# Side-chain requirements of a nanobody directed at a PRC-barrel protein

The target is a PRC-barrel domain-containing protein from Cyanophyceae. Its site combines several strands with neighbouring loops.

Target sequence: MNRFTSNQIVSLSCQNSQLYGEVIQVIESRSSLWVRPLWLIVADNFETIDVREGSDLILPMDLFKPALDTEVLPLFSQVIKDSYINHISYPLQDFVQKICQNYPEYFQKNL

Starting nanobody: EVQVVESGGGLVQPGGSLRLSCAASGFSSGSLVLLLGWYRQAPGNQHERVAIIWRNGITNYPDSVKGRFTISRDNAKNTGYLQMNSLKSEDTAVYYCATVILLSISDLGNYWGQGTQVTVSS

Co-folded model of the target and the binder:
Amino acid sequence: MNRFTSNQIVSLSCQNSQLYGEVIQVIESRSSLWVRPLWLIVADNFETIDVREGSDLILPMDLFKPALDTEVLPLFSQVIKDSYINHISYPLQDFVQKICQNYPEYFQKNL
Amino acid sequence: EVQVVESGGGLVQPGGSLRLSCAASGFSSGSLVLLLGWYRQAPGNQHERVAIIWRNGITNYPDSVKGRFTISRDNAKNTGYLQMNSLKSEDTAVYYCATVILLSISDLGNYWGQGTQVTVSS
């Protein structure tokens, strides 16, 4: 029974920010998800950031939650790359660093 | 055209209550309101987050209002509510509803209401 599936939209929360992404693959041997980023929403200053050109992430599975129901999955599958490329990976890297800092126990469980 | 409209502001005595409503409209039934929140601005200050609620039900409040304010949402109506209890003079501000709406995979937008005045005065 899989908690996550490929093409599922998931979210990752840290403080008042949420990263939305698409599951590319479940990596069961590492208890991790391979996730392609979509949007970073920063509620503290009400900022939304398109991070679709950011690097894919491999992070512990327990950090993620299902974000959108299956009704929207076909729409995401149709949109492979449909907008102007804008390099905004810096906010994504800052978010991931905060995840590592605020939830270190999730990364230590593999020992 | 996307519209966000607040209602429910007014004048109230300290210790009183108000309920704000925020209605989002002007988008197709396939669109999703991912984040709905209330922000406030007193004269001369920056916007302060008051309450947020994500589509999955996760909420967050600053310490200044925690325990006194409650945010909720009705996803079928694309409407959010802020119940404000035990109001204090420092809660006096213009309250704005703000939304993050996914119109399509490539079209994520931020939409603000015009604001509603809340005045707490003896």
């Amino acid at each position: 029974m899989n908690r996550f599936t490929s093409n599922q939209i998931v979210s990752l929360s840290c403080q008042n920010s949420q990263l939305y992404g698409e599951v590319i693959q479940v990596i069961e041997s590492r208890s991790s998800l391979w996730v392609r980023p979509l949007w970073l929403i920063v509620a503290d200053n009400f900022e939304t950031i398109d991070v679709r050109e950011g690097s894919d992430l491999i992070l512990p599975m327990d950090l993620f939650k299902p974000a959108l129901d299956t009704e929207v999955l076909p729409l995401f599958s149709q949109v492979i790359k449909d907008s102007y490329i804008n390099h905004i990976s810096y906010p994504l890297q800052d978010f991931v660093q905060k995840i590592c800092q605020n939830y270190p126990e999730y990364f230590q469980k593999n020992l | 055209e996307v519209q966000v409209v607040e209602s429910g502001g007014g004048l109230v005595q300290p210790g009183g209550s108000l309920r704000l409503s925020c209605a989002a409209s002007g988008f197709s039934s396939g669109s999703l309101v991912l984040l709905l929140g209330w922000y406030r601005q007193a004269p001369g200050n920056q916007h302060e987050r008051v309450a947020i609620i994500w589509r999955n039900g996760i909420t967050n409040y600053p310490d200044s209002v925690k325990g006194r304010f409650t945010i909720s949402r009705d996803n079928a109506k694309n409407t959010g509510y802020l119940q404000m209890n035990s109001l204090k003079s420092e809660d006096t501000a213009v309250y704005y509803c703000a939304t993050v709406i996914l119109l399509s995979i490539s079209d994520l937008g931020n939409y603000w209401g015009q604001g509603t005045q809340v005045t707490v005065s003896s």

The target's strands present Q18, W39, I41, F46 and T48, and its loops add N16, A43, D44 and the stretch around P74. Every statement about binding here derives from computed structures and outcomes, not from measurement. Numbering is sequential along each chain, and residues below belong to the nanobody unless assigned to the target. Each step modifies the best design so far, called the reference.

(1) The T99I+S106D+L108I mutant looks like an improvement in the predictions. Where S106 only grazed target R52, D106 forms a salt bridge with it. I108 keeps the leucine's packing against target W39 and T48, and position 99 stays peripheral. Charge pairing is a plausible cause, although other contacts also shift and no substitution is tested alone. This variant becomes the reference.

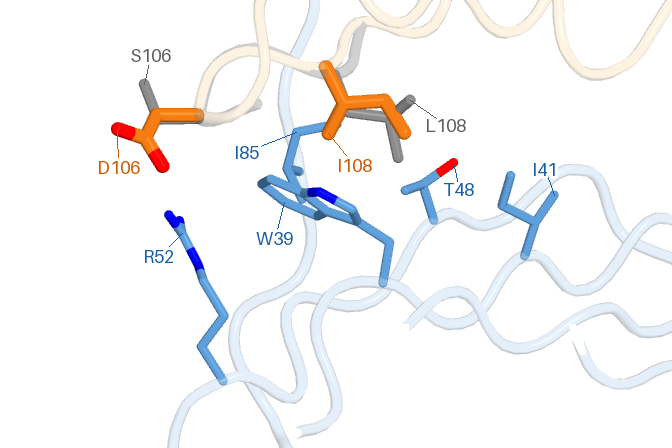
L108I and S106D near target W39, T48 and R52, with the old binder laid onto the new pose, old side chains gray, new ones orange and target residues blue. Throughout, dashed lines are the polar contacts of just the one model drawn; the text follows the consensus of the predictions, so the two can differ.

(2) There is reason to expect that V33I makes binding neither stronger nor weaker. Neither side chain at this CDR1 position keeps a lasting contact with the target, and the reference stands.

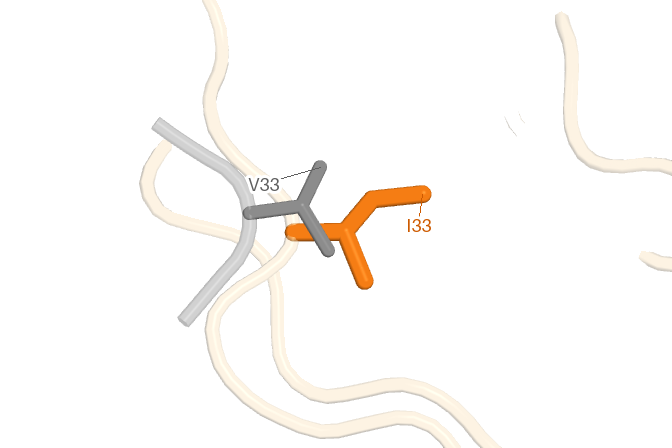
V33I, with no target residue near enough to draw.

(3) The predicted affinity of W54F+I99T+I108P is lower than that of the reference. In CDR2, W54 covers target S17, Q18, I41 and A43, whereas the smaller phenylalanine reaches only target Q18 and I41. Positions 99 and 108 keep their partners, though proline may constrain CDR3 unfavorably.

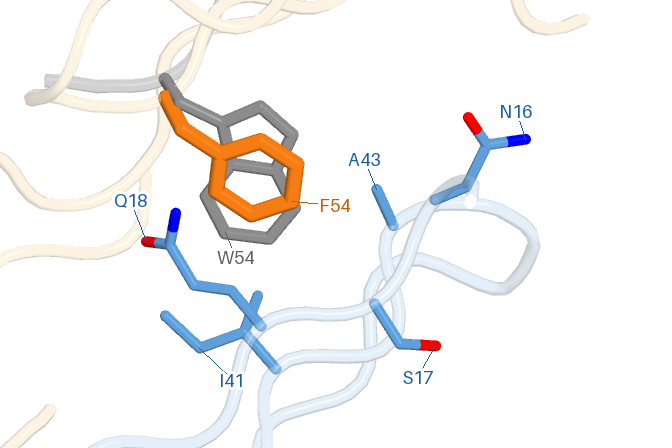
W54F beside target S17, Q18, I41 and A43.

(4) As modelled, S28D+N60Q+Y111M looks like a large setback. No reliable pose emerges, so only the former contacts can be read. N60 in CDR2 packed against and hydrogen-bonded to target N16, while S28 and Y111 had little or no contact. The longer glutamine may fit poorly there.

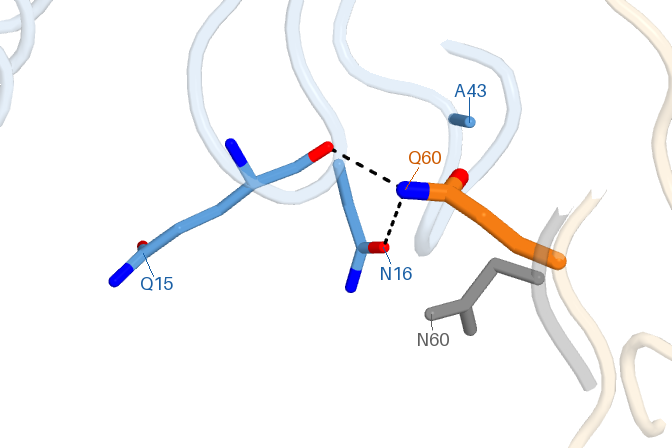
N60Q near target Q15, N16 and A43.

(5) W54T+N110H is expected to weaken binding greatly, and the variant cannot be placed with confidence. Threonine lacks the broad surface of W54, while histidine replaces a CDR3 asparagine that lay against target F46 and hydrogen-bonded to target T48. Either change could be responsible.

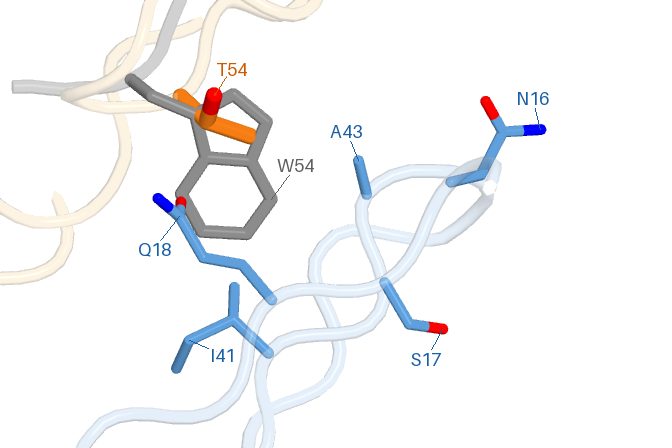
W54T beside target S17, Q18, I41 and A43.

(6) The computed affinity of N60Y+V100T falls far below that of the reference, with no dependable pose. Tyrosine puts a bulky ring where asparagine met target N16. Threonine resembles valine in shape, but brings a hydroxyl to a position that rested on target I41 and F46, where burying it is probably costly.

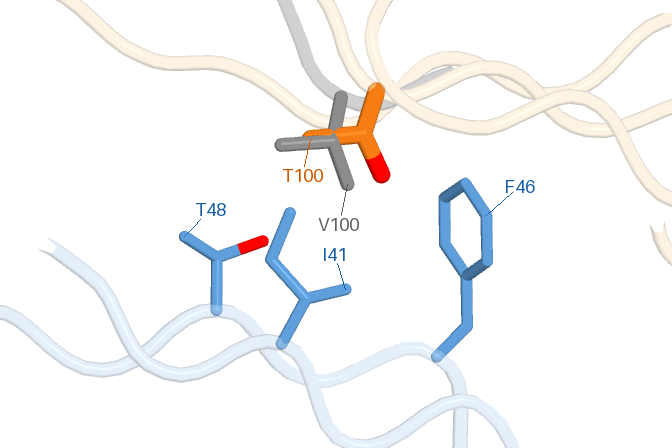
V100T near target I41, F46 and T48.

(7) The L35I+S104R+D106N mutant looks much worse in prediction, and its placement is uncertain. Asparagine removes the charge that paired with target R52, and R104 adds a positive charge nearby. Isoleucine also alters the branching of a side chain that fitted against target A43 and F46. These effects cannot be separated.

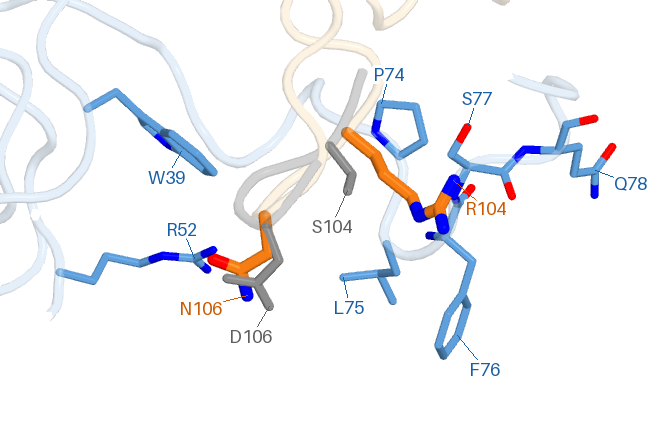
D106N and S104R near target R52, P74 and L75, with the variant laid onto the earlier design's pose.

(8) There is reason to expect that N56D strengthens binding. The CDR2 asparagine merely brushed target Q18 and K65, whereas aspartate hydrogen-bonds to the former and forms a salt bridge with the latter. Since the substitution stands alone and scarcely changes size, charge complementarity is the likely explanation. D56 joins the reference.

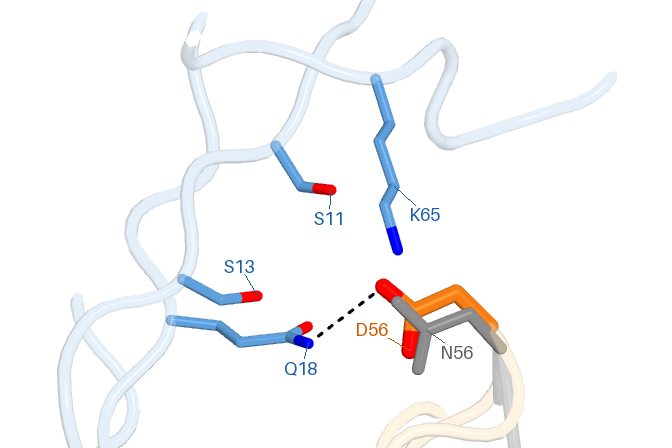
N56D beside target Q18 and K65.

(9) The predicted affinity of I99T seems about equal to that of the reference. Both residues only skim target F46, which suggests that the gain in step 1 came mainly from position 106, 108 or both. I99 is retained.

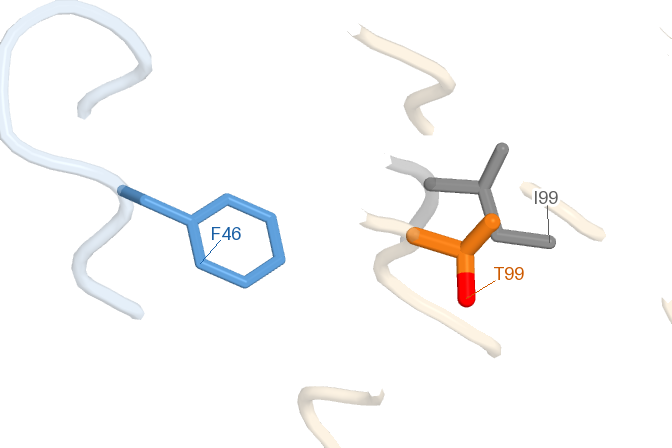
I99T near target F46.

(10) The S31A mutant looks neutral in the calculations. Neither serine nor alanine at this CDR1 position engages the target steadily, so the hydroxyl appears dispensable. The reference is unchanged.

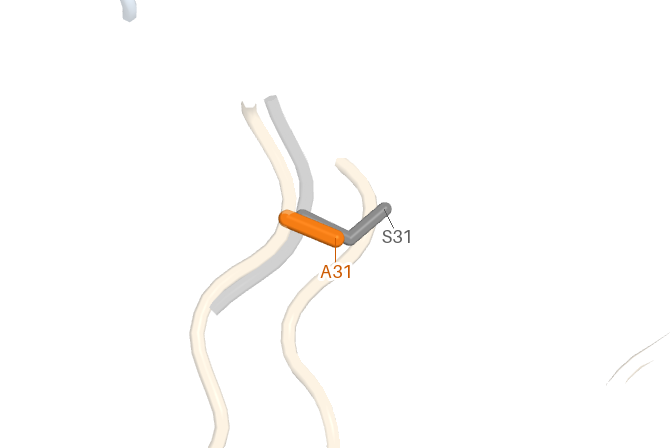
S31A, with no target residue within drawing distance.

(11) G30Y+A98F+I108A is expected to make binding far weaker. Y30 reaches target F76, but the short A108 loses target T48. F98 still meets target F46, while L35, V100 and N110 all cease to pack against that ring. The bulky phenylalanine may therefore disrupt a pocket that alanine left open.

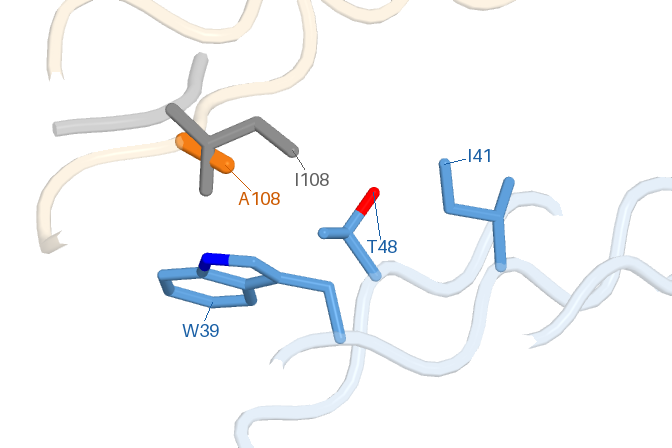
I108A beside target W39, I41 and T48.

(12) The modelled affinity of L103F+I105L is higher than that of the reference. In CDR3, I105 lay against target L38; L105 instead nestles among target I9, L73 and L75, keeps the backbone hydrogen bond to target W39 and adds a main-chain bond with target P74. F103 makes only glancing contact, and the salt bridge from D106 to target R52 is lost. A better hydrophobic fit at 105 is plausible, but the gain belongs to the pair, and both are carried forward.

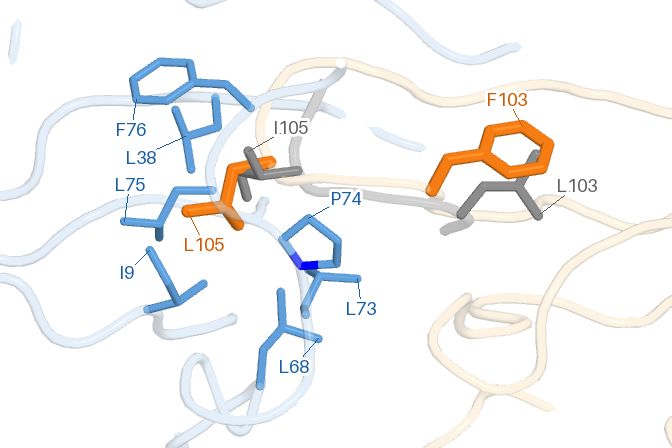
I105L and L103F near target I9, L38, L73, P74 and L75.

(13) The L102I+D107M+Y111D mutant looks like a severe loss in predicted binding. I102 keeps target L73 but gives up target L68, and M107 trades a salt bridge with target K81 for packing against target S77. D111 remains marginal, although neighbouring N110 loses its hydrogen bond to the backbone of target F46. Several losses along CDR3 probably add up.

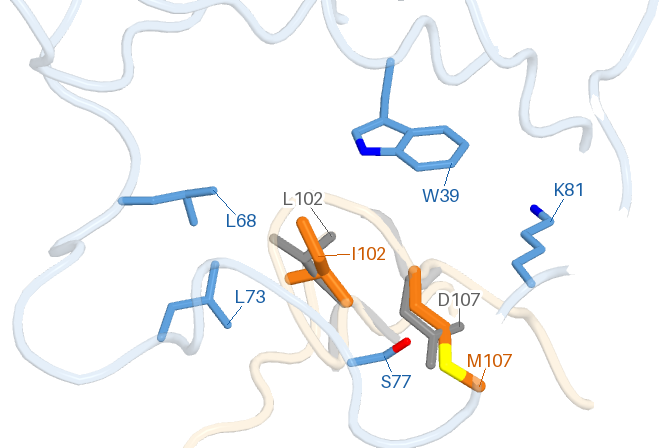
L102I and D107M near target L68, L73, S77 and K81.

(14) There is reason to expect much weaker binding from G30F+W54M+I108M. Of the tryptophan's partners, M54 retains only target Q18. F30 finds no stable partner, and M108 preserves the previous packing. New contacts from R55 apparently do not offset the missing ring and the loss of the bond between N110 and the target backbone.

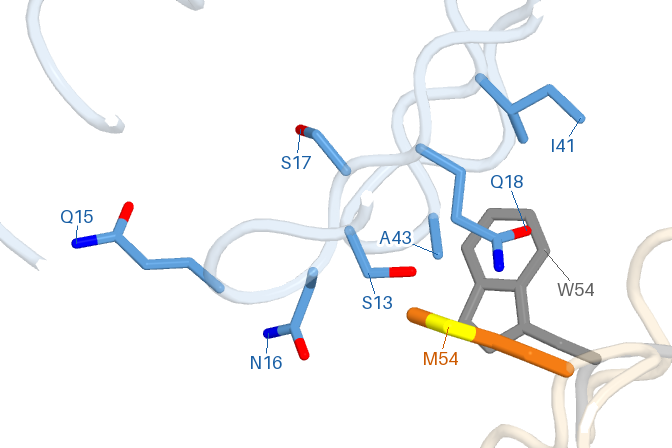
W54M beside target S17, Q18, I41 and A43.

(15) The computed affinity of N60S+N110Y is far lower than that of the reference. S60 still hydrogen-bonds to target N16 but no longer packs against it. Y110 stays on target F46 yet forfeits the hydrogen bonds to that residue's backbone and to target T48. Asparagine seems suited to both positions because it combines close packing with polar bonding.

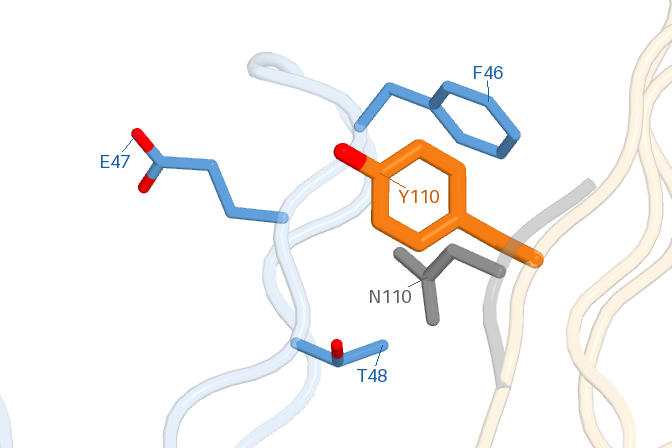
N110Y beside target F46, E47 and T48.

(16) The L34I+W54Y+S104T mutant looks like a setback in the model. Positions 34 and 104 keep their partners. Y54 gains hydrogen bonds to the backbone of target N16 and I41 but stops packing against target S17 and A43, and D106 regains target R52. Reduced coverage at 54 may outweigh these gains, though the contacts do not clearly explain the result.

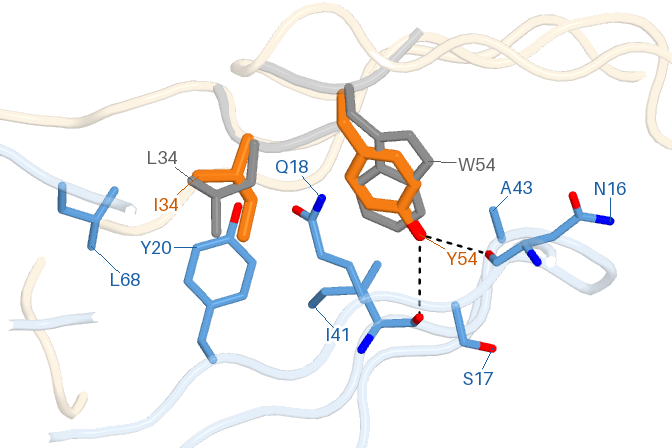
W54Y and L34I near target N16, Q18, Y20, I41 and A43.

(17) W54Y+I99Y+S104I is expected to weaken binding sharply, and yields no trustworthy pose. Tryptophan is again replaced, but the decline exceeds that of step 16. A large ring at 99, or isoleucine where S104 met target P74, may add a further penalty.

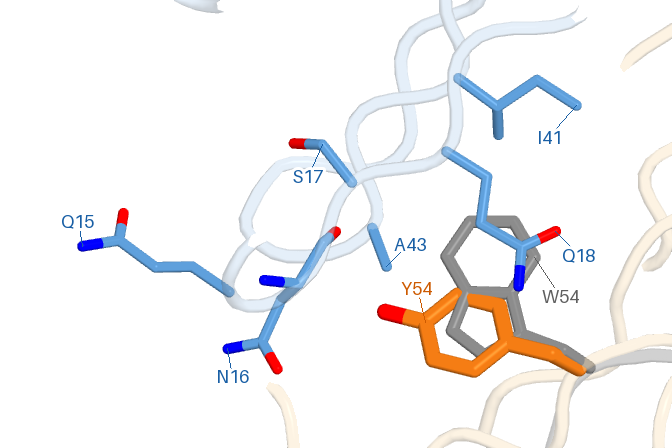
W54Y near target N16, Q18, I41 and A43, with the variant laid onto the earlier design's pose.

(18) The predicted affinity of I99L appears to match that of the reference. Like isoleucine and threonine, leucine hardly reaches target F46, and the reference is kept.

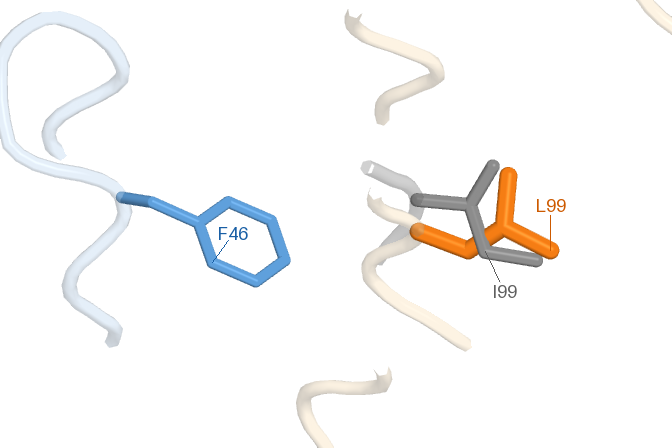
I99L near target F46.

The best design is that of step 12, carrying N56D+T99I+L103F+I105L+S106D+L108I. It is predicted to bind far better than the starting nanobody, with moderate confidence in the modelled interface.

Final nanobody: EVQVVESGGGLVQPGGSLRLSCAASGFSSGSLVLLLGWYRQAPGNQHERVAIIWRDGITNYPDSVKGRFTISRDNAKNTGYLQMNSLKSEDTAVYYCAIVILFSLDDIGNYWGQGTQVTVSS

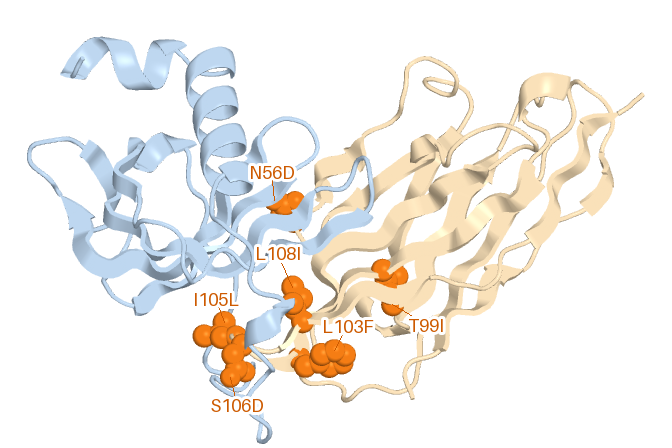
The final complex, with the target pale blue, the binder pale orange and side chains that differ from the start as orange spheres.

The predictions favor a binder that encloses target F46 with L35, Y39, a small A98, a nonpolar V100, N110 and W112. They also favor tryptophan at 54 across target S17, Q18, I41 and A43, and aliphatic CDR3 side chains: leucines at 102 and 105 around target L73, and isoleucine at 108 against target W39 and T48. Around this core, asparagines at 60 and 110 supply hydrogen bonds, while R49, D56 and D107 pair with target D44, K65 and K81, respectively. Of these preferences, only the benefit of D56 is isolated by a single substitution.

Conservative changes at 31, 33 and 99 make little predicted difference. The predictions disfavor variants that shrink W54, enlarge A98, replace either interface asparagine or remove the acidic charges of CDR3, although each of these changes is seen only in combination with others.